The target is a DUF1652 domain-containing protein from Pseudomonas.

Target sequence: MFSKTDIQRVLETAFLPSKCECVVALDETFSVKLLHPESGDIQLYVKGLSLSEVESSRSIARLVLSLREQRDLMGLMDLSMRRSA

Starting antibody Fv, with the heavy chain (HC) and light chain (LC) each numbered sequentially: VH: DVQLQESGPSLVKPSQTLSLTCSVTGDSITRHEWSWIRKFPGNRLEYMGYVDSKGDIYYNPSLKSRISITRDTSKNQYYLDLNSVTTEDTATYYCANDLNGYWGQGTLVTVSA VL: DIVLTQSPATLSVTPGNSVSLSCRASQSVGIFLHWYQQKSHESPRLLIKFAKFLASGIPSRFSGSGSGTDFTLSINSVETEDFGMYFCQQGLTPPSTFGGGTKLEIK

The predicted pose of the binder on its target:
Amino acid sequence: MFSKTDIQRVLETAFLPSKCECVVALDETFSVKLLHPESGDIQLYVKGLSLSEVESSRSIARLVLSLREQRDLMGLMDLSMRRSA
Amino acid sequence: DVQLQESGPSLVKPSQTLSLTCSVTGDSITRHEWSWIRKFPGNRLEYMGYVDSKGDIYYNPSLKSRISITRDTSKNQYYLDLNSVTTEDTATYYCANDLNGYWGQGTLVTVSA
Amino acid sequence: DIVLTQSPATLSVTPGNSVSLSCRASQSVGIFLHWYQQKSHESPRLLIKFAKFLASGIPSRFSGSGSGTDFTLSINSVETEDFGMYFCQQGLTPPSTFGGGTKLEIK
């Protein structure tokens, strides 16, 4: 199985050009923070993910796709809020 | 030191069920993903399906009506059943552990009358 | 299904020279592209995972690059034990699929 460091490196590469900060906690959970590559604005921040989410190429792929979808949805919600202000 | 070994018949008649066993040593099949992959004559590889650490099963849709993957955690073995075989199912069958790069030796199964 | 197209189909090289093998995906697979070697009468051997990360025990003369749809496996200073088949595999979109392979042979 991947080391914790290998998992961090794979996830941080998977979201380029977005910057990804992946932090593994002692309780075997991890967080993913996605930042806009130019502005540095937080696009998505998810905590409490289980290391069981990253057991295989397929589970890592599912997680990456899910987080990209969540990031894109958050972007649409932010644009909607700006227009209603 | 993880090892995988396929076992089962080398000759199966058309319309029968192809049944293979993968015996795993050096790690528990309750960890990681455990796959079946086959290689046809002419070097074409096909990912057939896998069982994950939770015991959930995933099949290639092209095989879904014919394939069954099961496991026995007490024997540390997992299994492939492929129903209604034809000569086009002649291939070398491998069991494998995805991200850790462990593969069995492979077993050639010939489907012939 | 995602089609992986490997080129060239056959690559002849003199030991000591360097080579590059191409894998192109019919749609983006991100970094979820893995490389295998298979020598005659052997099982496939994982070389590179996630486009560029060397698998355990693989010599540093092997390297991988690319993302999205275009991927390259490079072998610096080919050795006689490197001849055989090379396959790429995508692991992003089910079902997982393999390329048709590149045969690396002695010139």
């Amino acid at each position: 199985m991947f080391s914790k460091t290998d998992i961090q490196r794979v996830l941080e590469t998977a979201f380029l050009p977005s910057k990804c900060e992946c932090v593994v906690a002692l309780d075997e959970t991890f967080s993913v923070k996605l930042l806009h590559p130019e502005s540095g604005d937080i696009q998505l921040y998810v905590k409490g993910l289980s290391l069981s989410e990253v057991e295989s190429s397929r589970s890592i792929a599912r997680l990456v796709l899910s987080l990209r979808e969540q990031r894109d949805l958050m972007g649409l919600m932010d644009l909607s809020m700006r227009r209603s202000a | 030191d993880v090892q995988l070994q396929e076992s089962g018949p080398s000759l199966v008649k058309p319309s029968q069920t192809l049944s293979l066993t993968c015996s795993v040593t050096g790690d528990s099949i309750t960890r990681h993903e455990w796959s079946w992959i086959r290689k046809f004559p002419g070097n074409r590889l096909e990912y057939m399906g896998y069982v994950d650490s939770k015991g959930d099963i995933y099949y290639n849709p092209s095989l879904k009506s014919r394939i069954s993957i099961t496991r026995d955690t007490s024997k540390n073995q997992y299994y492939l059943d492929l129903n209604s075989v034809t000569t086009e199912d002649t291939a070398t069958y491998y069991c494998a552990n995805d991200l850790n790069g462990y593969w069995g030796q492979g077993t050639l199964v010939t489907v012939s009358a | 299904d995602i089609v992986l197209t490997q080129s060239p189909a056959t690559l002849s090289v003199t030991p000591g020279n360097s080579v590059s093998l191409s894998c192109r995906a019919s749609q983006s697979v991100g970094i979820f592209l893995h490389w295998y070697q298979q020598k005659s009468h052997e099982s496939p051997r994982l070389l590179i995972k996630f486009a560029k990360f060397l698998a355990s025990g693989i010599p540093s003369r092997f390297s991988g690059s690319g993302s999205g749809t275009d991927f390259t496996l490079s072998i610096n200073s080919v050795e006689t034990e490197d001849f055989g088949m090379y396959f790429c595999q995508q692991g992003l979109t089910p079902p997982s699929t393999f390329g048709g392979g590149t045969k690396l042979e002695i010139k």

All structures and binding effects described here are computed predictions, not experimental measurements.

## Mutant 1: LC 53 and 91

LC F53->N + LC G91->L is predicted to bind worse than the starting design. LC F53, in CDR-L2, originally rests against target R9 and V10, while LC G91, in CDR-L3, grazes target S57, R58 and A61. The mutant cannot be placed reliably on the target, so its contacts are unknown. Lost aromatic surface or crowding by leucine could be responsible.

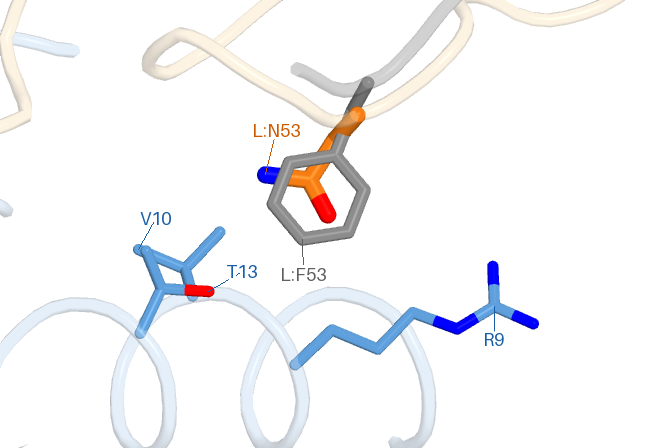
LC F53->N beside target R9, V10 and T13, with the old side chain in gray, the new one in orange and target residues in blue. Only one of the repeated predictions is pictured each time, with dashes for its possible hydrogen bonds; some don't hold up in repeat predictions, and the text doesn't count them.

## Mutant 2: HC 100

HC N100->M leaves predicted binding about the same. This CDR-H3 asparagine hydrogen-bonds to the backbone of target M1, whereas methionine only brushes that residue, and HC H32 loses its contact with it too. These interactions seem to contribute little, and the starting design is kept.

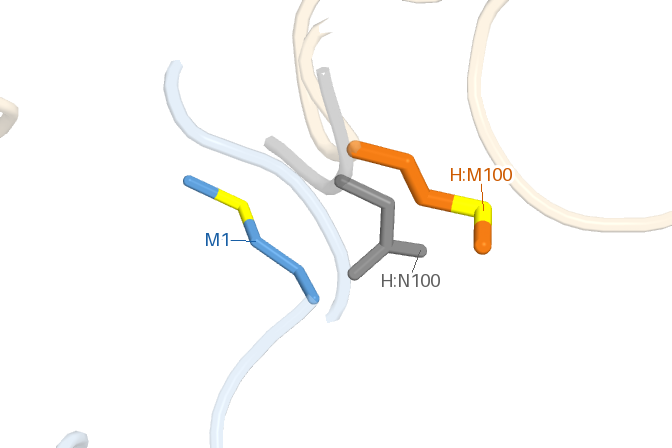
HC N100->M beside target M1.

## Mutant 3: HC 58

HC Y58->R is computed to be neutral and is not kept. Neither tyrosine nor arginine at this CDR-H2 position engages the target consistently, which probably explains why the added charge matters so little.

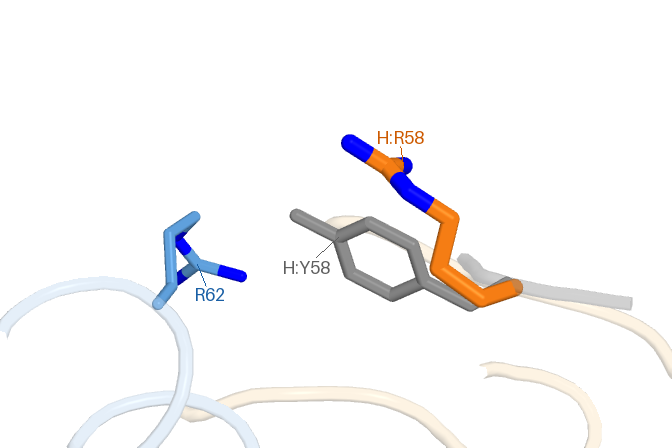
HC Y58->R shown with target R62.

## Mutant 4: LC 96

With LC S96->T, predicted binding is essentially unchanged. Both side chains at this CDR-L3 position only skim target R58, so threonine's extra methyl group apparently finds nothing useful to cover. Serine stays.

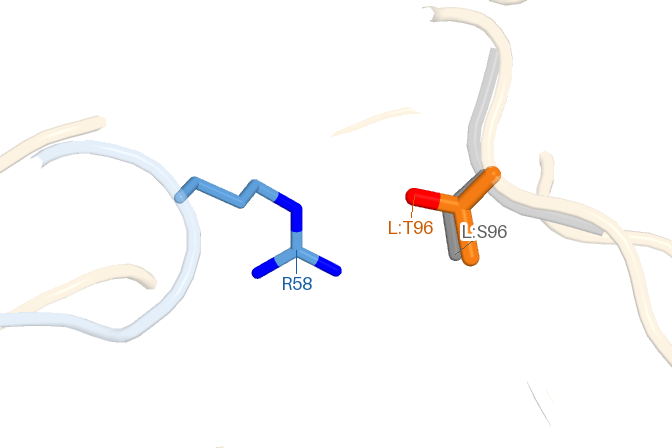
LC S96->T beside target R58.

## Mutant 5: HC 53 and LC 50

HC S53->A + LC F50->I is computed to be unfavorable relative to the starting design. The ring of LC F50, in CDR-L2, lies among target F2, V10, S57 and I60, and isoleucine no longer reaches I60. In CDR-H2, alanine gives up the serine's faint contact with target E55.

The pose also shifts. HC L99 gains contact with target R58, but HC H32 leaves target M1, LC I31 leaves target A14, and LC K52 approaches the likewise positive target R9. A broad ring plausibly fills this largely hydrophobic patch better than isoleucine, although the two mutations cannot be judged separately.

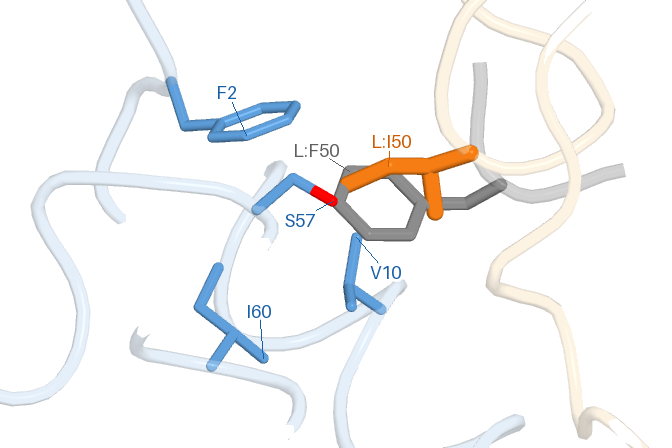
LC F50->I with target F2, V10, S57 and I60.

## Mutant 6: HC 33 and LC 94

HC E33->P + LC P94->Q is predicted to bind better and becomes the best design so far. In CDR-H1, the glutamate's hydrogen bond and packing with target S56 give way to a proline resting against target E55. In CDR-L3, glutamine lies along target R58, where the old proline made no lasting contact.

Elsewhere, HC S53 gains a backbone hydrogen bond to target E55, HC D52 comes close to that same acid, and LC L92 loses touch with target L65. Removing a negative charge near target E55 may help, as may the new packing, but neither mutation can be credited alone.

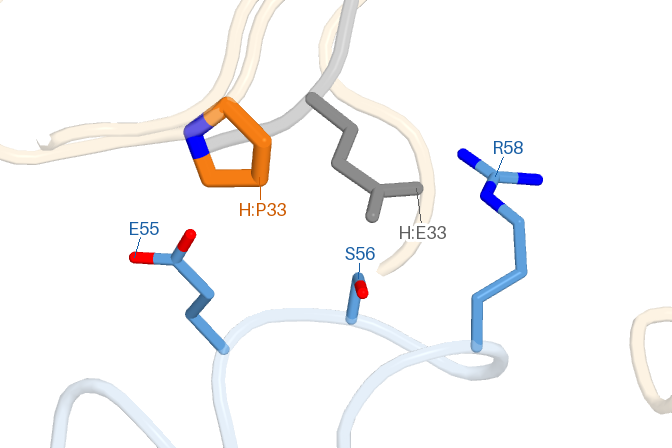
HC E33->P with target E55, S56 and R58.

## Mutant 7: HC 52

HC D52->N is predicted to bind worse than the best design so far. This CDR-H2 aspartate sits near target E55, so a neutral amide might be expected to relieve repulsion. Instead, the antibody adopts a different pose, with the asparagine just reaching target D78. The aspartate may support the loop's arrangement, though the contacts do not show how, and it is retained.

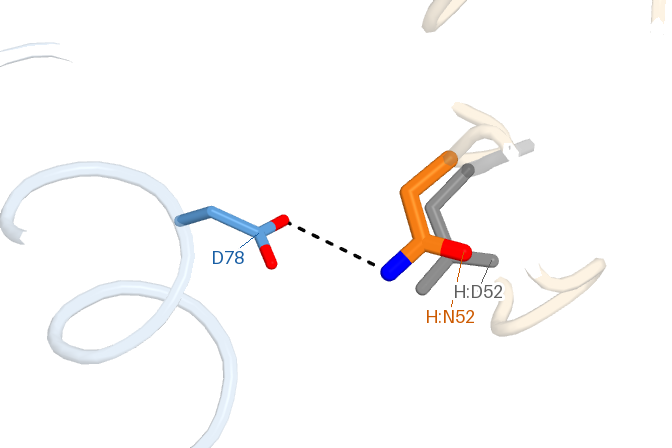
HC D52->N with target D78, the old binder overlaid on the new pose.

## Mutant 8: HC 53

HC S53->R is computed to be strongly unfavorable. Serine holds target E55 through both backbone and side-chain hydrogen bonds. Arginine trades these for packing and a salt bridge with the same glutamate. The likely lesson is that a long, flexible residue of complementary charge cannot always replace the close geometry of a small one.

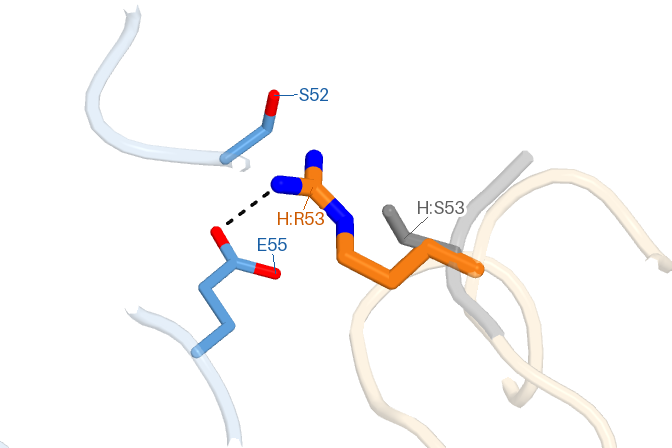
HC S53->R with target S52 and E55.

## Mutant 9: LC 52

LC K52->Q is computed to be favorable and is carried forward. Lysine and glutamine at this CDR-L2 position both merely graze target T13, but elsewhere a hydrogen bond appears between the backbones of LC G91 and target R58. The local contacts do not explain the gain. One possibility is that shedding a positive charge suits this arginine-rich face of the target.

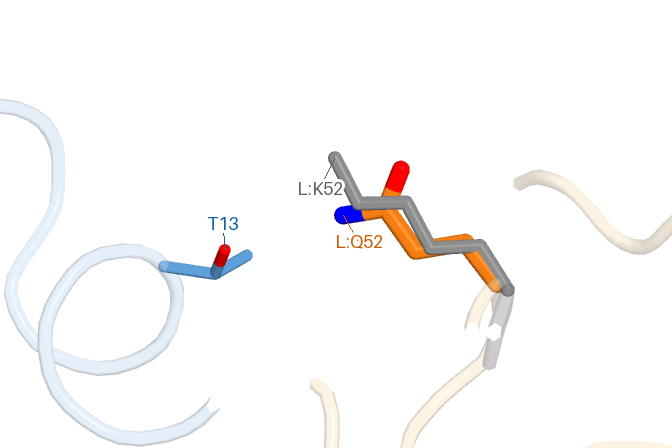
LC K52->Q beside target T13.

## Mutant 10: LC 31 and 91

The double mutant LC I31->Q + LC G91->N is predicted to bind far worse. In CDR-L1, isoleucine's packing against target T13 and A14 is exchanged for a hydrogen bond to T13. LC G91 uses its backbone to bond with target S57 and R58. Asparagine presses against both and hydrogen-bonds to S57, but the backbone link to R58 is gone.

HC P33 gains contact with target S56, evidently without making up the difference. As in mutant 1, a side chain at LC 91 may obstruct a close approach, though the accompanying mutation could also be costly.

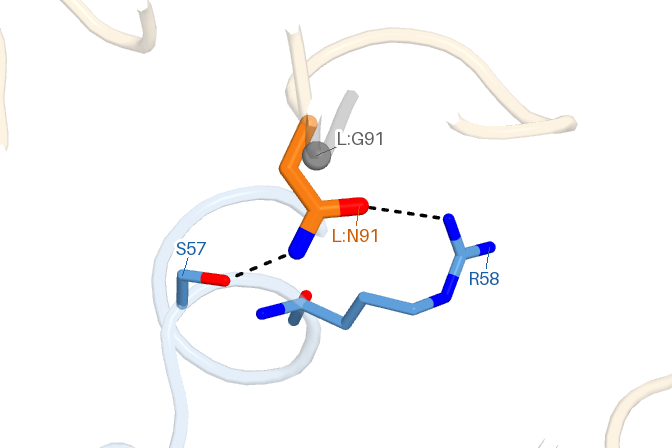
LC G91->N with target S57 and R58.

## Mutant 11: LC 30

LC G30->E is predicted to bind better and joins the best design so far. Glycine at this CDR-L1 position has no regular partner on the target, while glutamate forms a salt bridge with target R68. Unlike the arginine in mutant 8, it adds a charge pair without displacing an existing contact, which probably accounts for the gain.

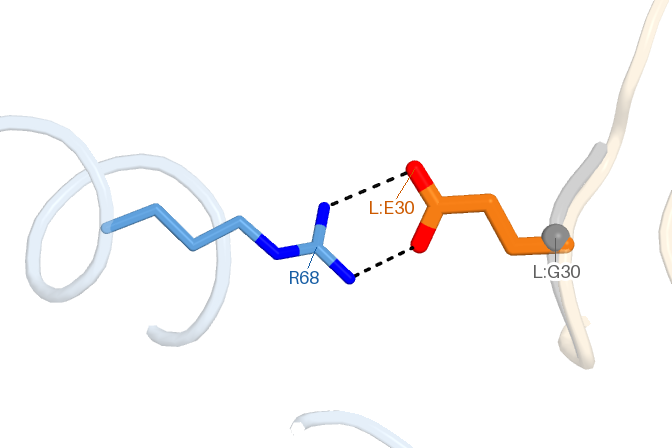
LC G30->E beside target R68.

## Mutant 12: LC 52 and 91

Together, LC Q52->D + LC G91->S are computed to be highly unfavorable. Aspartate replaces a glancing contact at target T13 with a salt bridge to target R9. Serine hydrogen-bonds to target S57 in place of glycine's backbone bond, while packing is lost between LC H34 and target S57 and between HC N100 and target M1.

Leucine, asparagine and serine at LC 91 have now each appeared in a poorer design. This suggests that even a small side chain fits badly there, although each came with a second mutation.

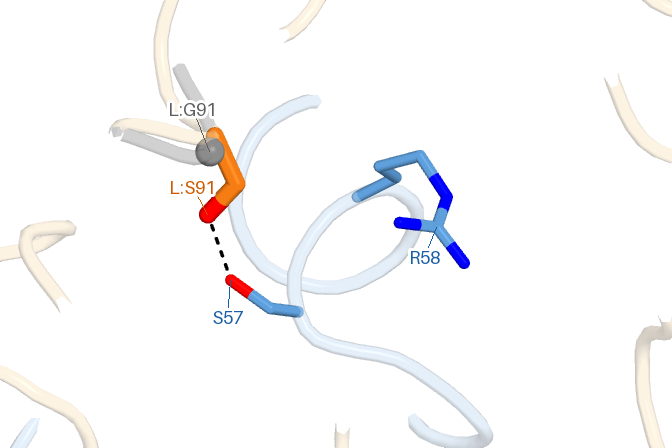
LC G91->S with target S57 and R58.

## Mutant 13: LC 92 and 94

LC L92->F + LC Q94->D is computed to be favorable, and both CDR-L3 mutations are kept. Leucine was only skimming target A61, whereas the larger phenylalanine covers target A61 and L65. Aspartate preserves glutamine's packing against target R58 and adds salt bridges to target R58 and R62.

HC N100 loses its packing with target M1. Both new residues suit the chemistry of this helix, with a ring on its nonpolar patch and an acid by its arginines, but this mutant does not separate their contributions.

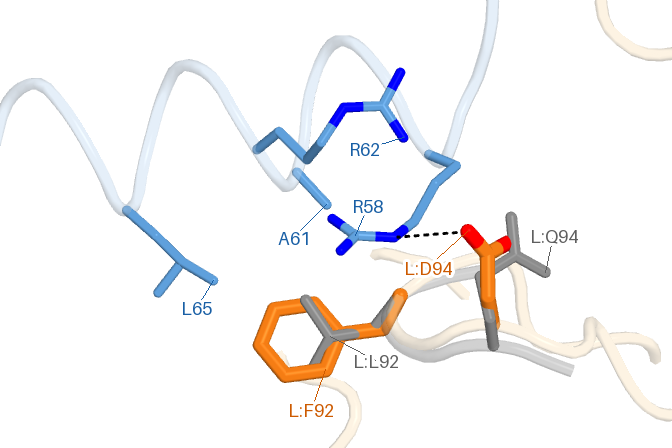
LC L92->F + LC Q94->D with target R58, A61, R62 and L65.

## Mutant 14: LC 34

The LC H34->Y mutant is predicted to bind worse. Both histidine and tyrosine at this CDR-L1 position lie against target S57 and hydrogen-bond to it, but with tyrosine present, LC F50 loses its own contact with that serine. The larger ring may disturb a tightly fitted cluster, and histidine stays.

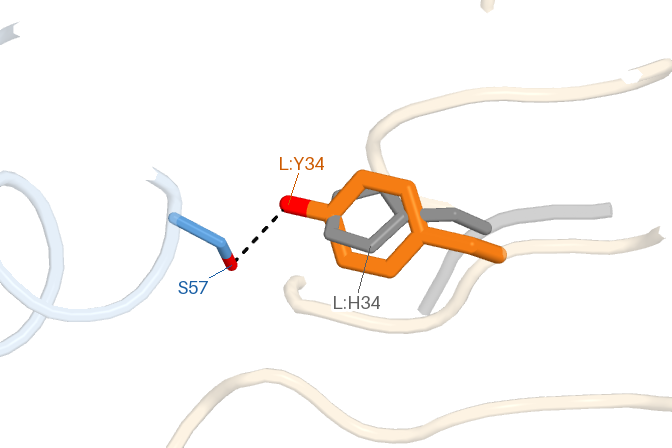
LC H34->Y beside target S57.

## Mutant 15: LC 49

LC K49->G makes no clear difference to predicted binding and is not adopted. The framework lysine leans on target F2, and glycine leaves only a trace of that contact. It appears dispensable, perhaps because HC L99 and LC F50 also cover target F2.

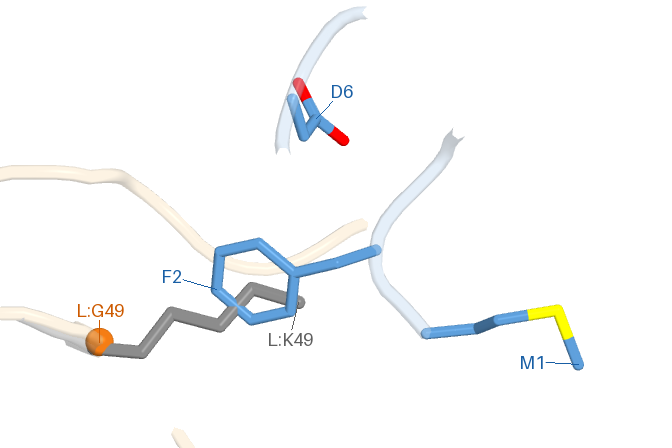
LC K49->G with target M1, F2 and D6.

## Mutant 16: LC 94

LC D94->S is predicted to bind about as well as the best design so far, which keeps its aspartate. Serine loses the salt bridges to target R58 and R62 and only brushes R58, while HC H32 and HC N100 regain packing with target M1. Either those contacts compensate or the salt bridges add little overall. This hints that LC F92 mattered more in mutant 13.

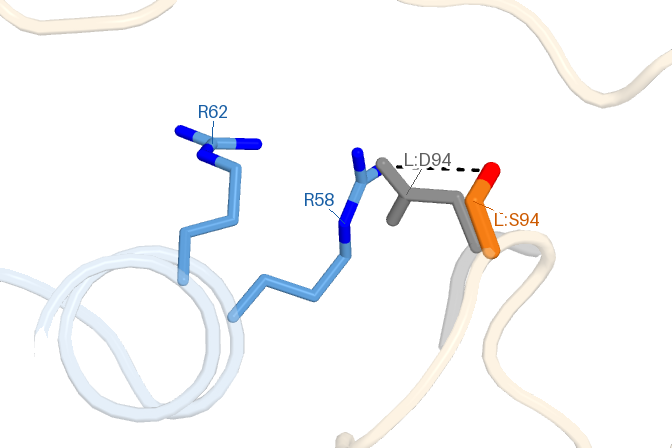
LC D94->S with target R58 and R62.

## Mutant 17: LC 53

LC F53->L is computed to be roughly neutral and is not carried forward. Phenylalanine spans target R9, V10 and T13, while leucine retains only R9. Elsewhere, HC Y50 gains a hydrogen bond to target R62 and the LC F92 backbone gains one to target R58, as HC L99 loses contact with target S57. An aromatic ring at LC 53 thus seems unnecessary, at least when another hydrophobic residue replaces it.

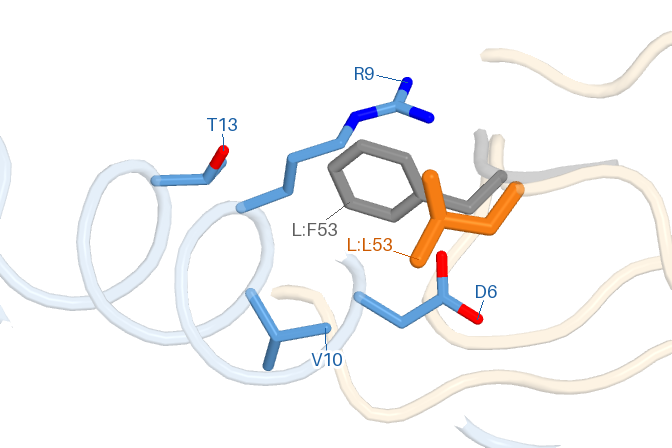
LC F53->L with target D6, R9, V10 and T13.

## The final design

The best design overall is mutant 13, which is predicted to bind far better than the start and has a confidently modelled interface. Relative to the starting sequence, it carries HC E33->P + LC G30->E + LC K52->Q + LC L92->F + LC P94->D.

Final sequence: VH: DVQLQESGPSLVKPSQTLSLTCSVTGDSITRHPWSWIRKFPGNRLEYMGYVDSKGDIYYNPSLKSRISITRDTSKNQYYLDLNSVTTEDTATYYCANDLNGYWGQGTLVTVSA VL: DIVLTQSPATLSVTPGNSVSLSCRASQSVEIFLHWYQQKSHESPRLLIKFAQFLASGIPSRFSGSGSGTDFTLSINSVETEDFGMYFCQQGFTDPSTFGGGTKLEIK

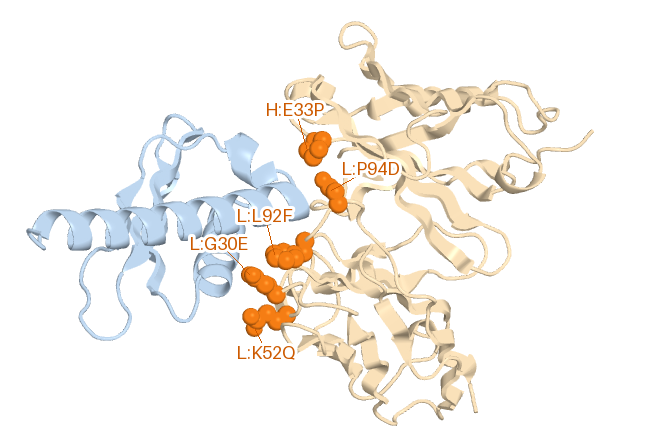
The whole final complex, with the target in pale blue, the binder in pale orange and side chains that differ from the start as orange spheres.

## What this target wants from a binder

The predictions favor a close fit around target S57 and R58, with glycine at LC 91 and histidine at LC 34. Hydrophobic residues surround this center: LC F50 and HC L99 at the patch around target F2, LC I31 at target T13 and A14, and LC F32 and LC F92 along target I60, A61 and L65. Near target E55, the preferred combination is HC P33, HC D52 and a small, hydrogen-bonding HC S53.

At the edges, the predictions favor glutamate at LC 30 to pair with target R68, and neutral glutamine over lysine at LC 52. LC 94 accepts aspartate or serine, and HC 58, HC 100, LC 49, LC 53 and LC 96 each tolerate the single substitution tried.

The predictions argue against adding a side chain at LC 91 or removing the ring at LC 50, though both warnings rest on double mutants. They also disfavor tyrosine at LC 34, asparagine at HC 52 and arginine at HC 53. A new salt bridge is most likely to help when it leaves the existing hydrogen bonds and packing intact.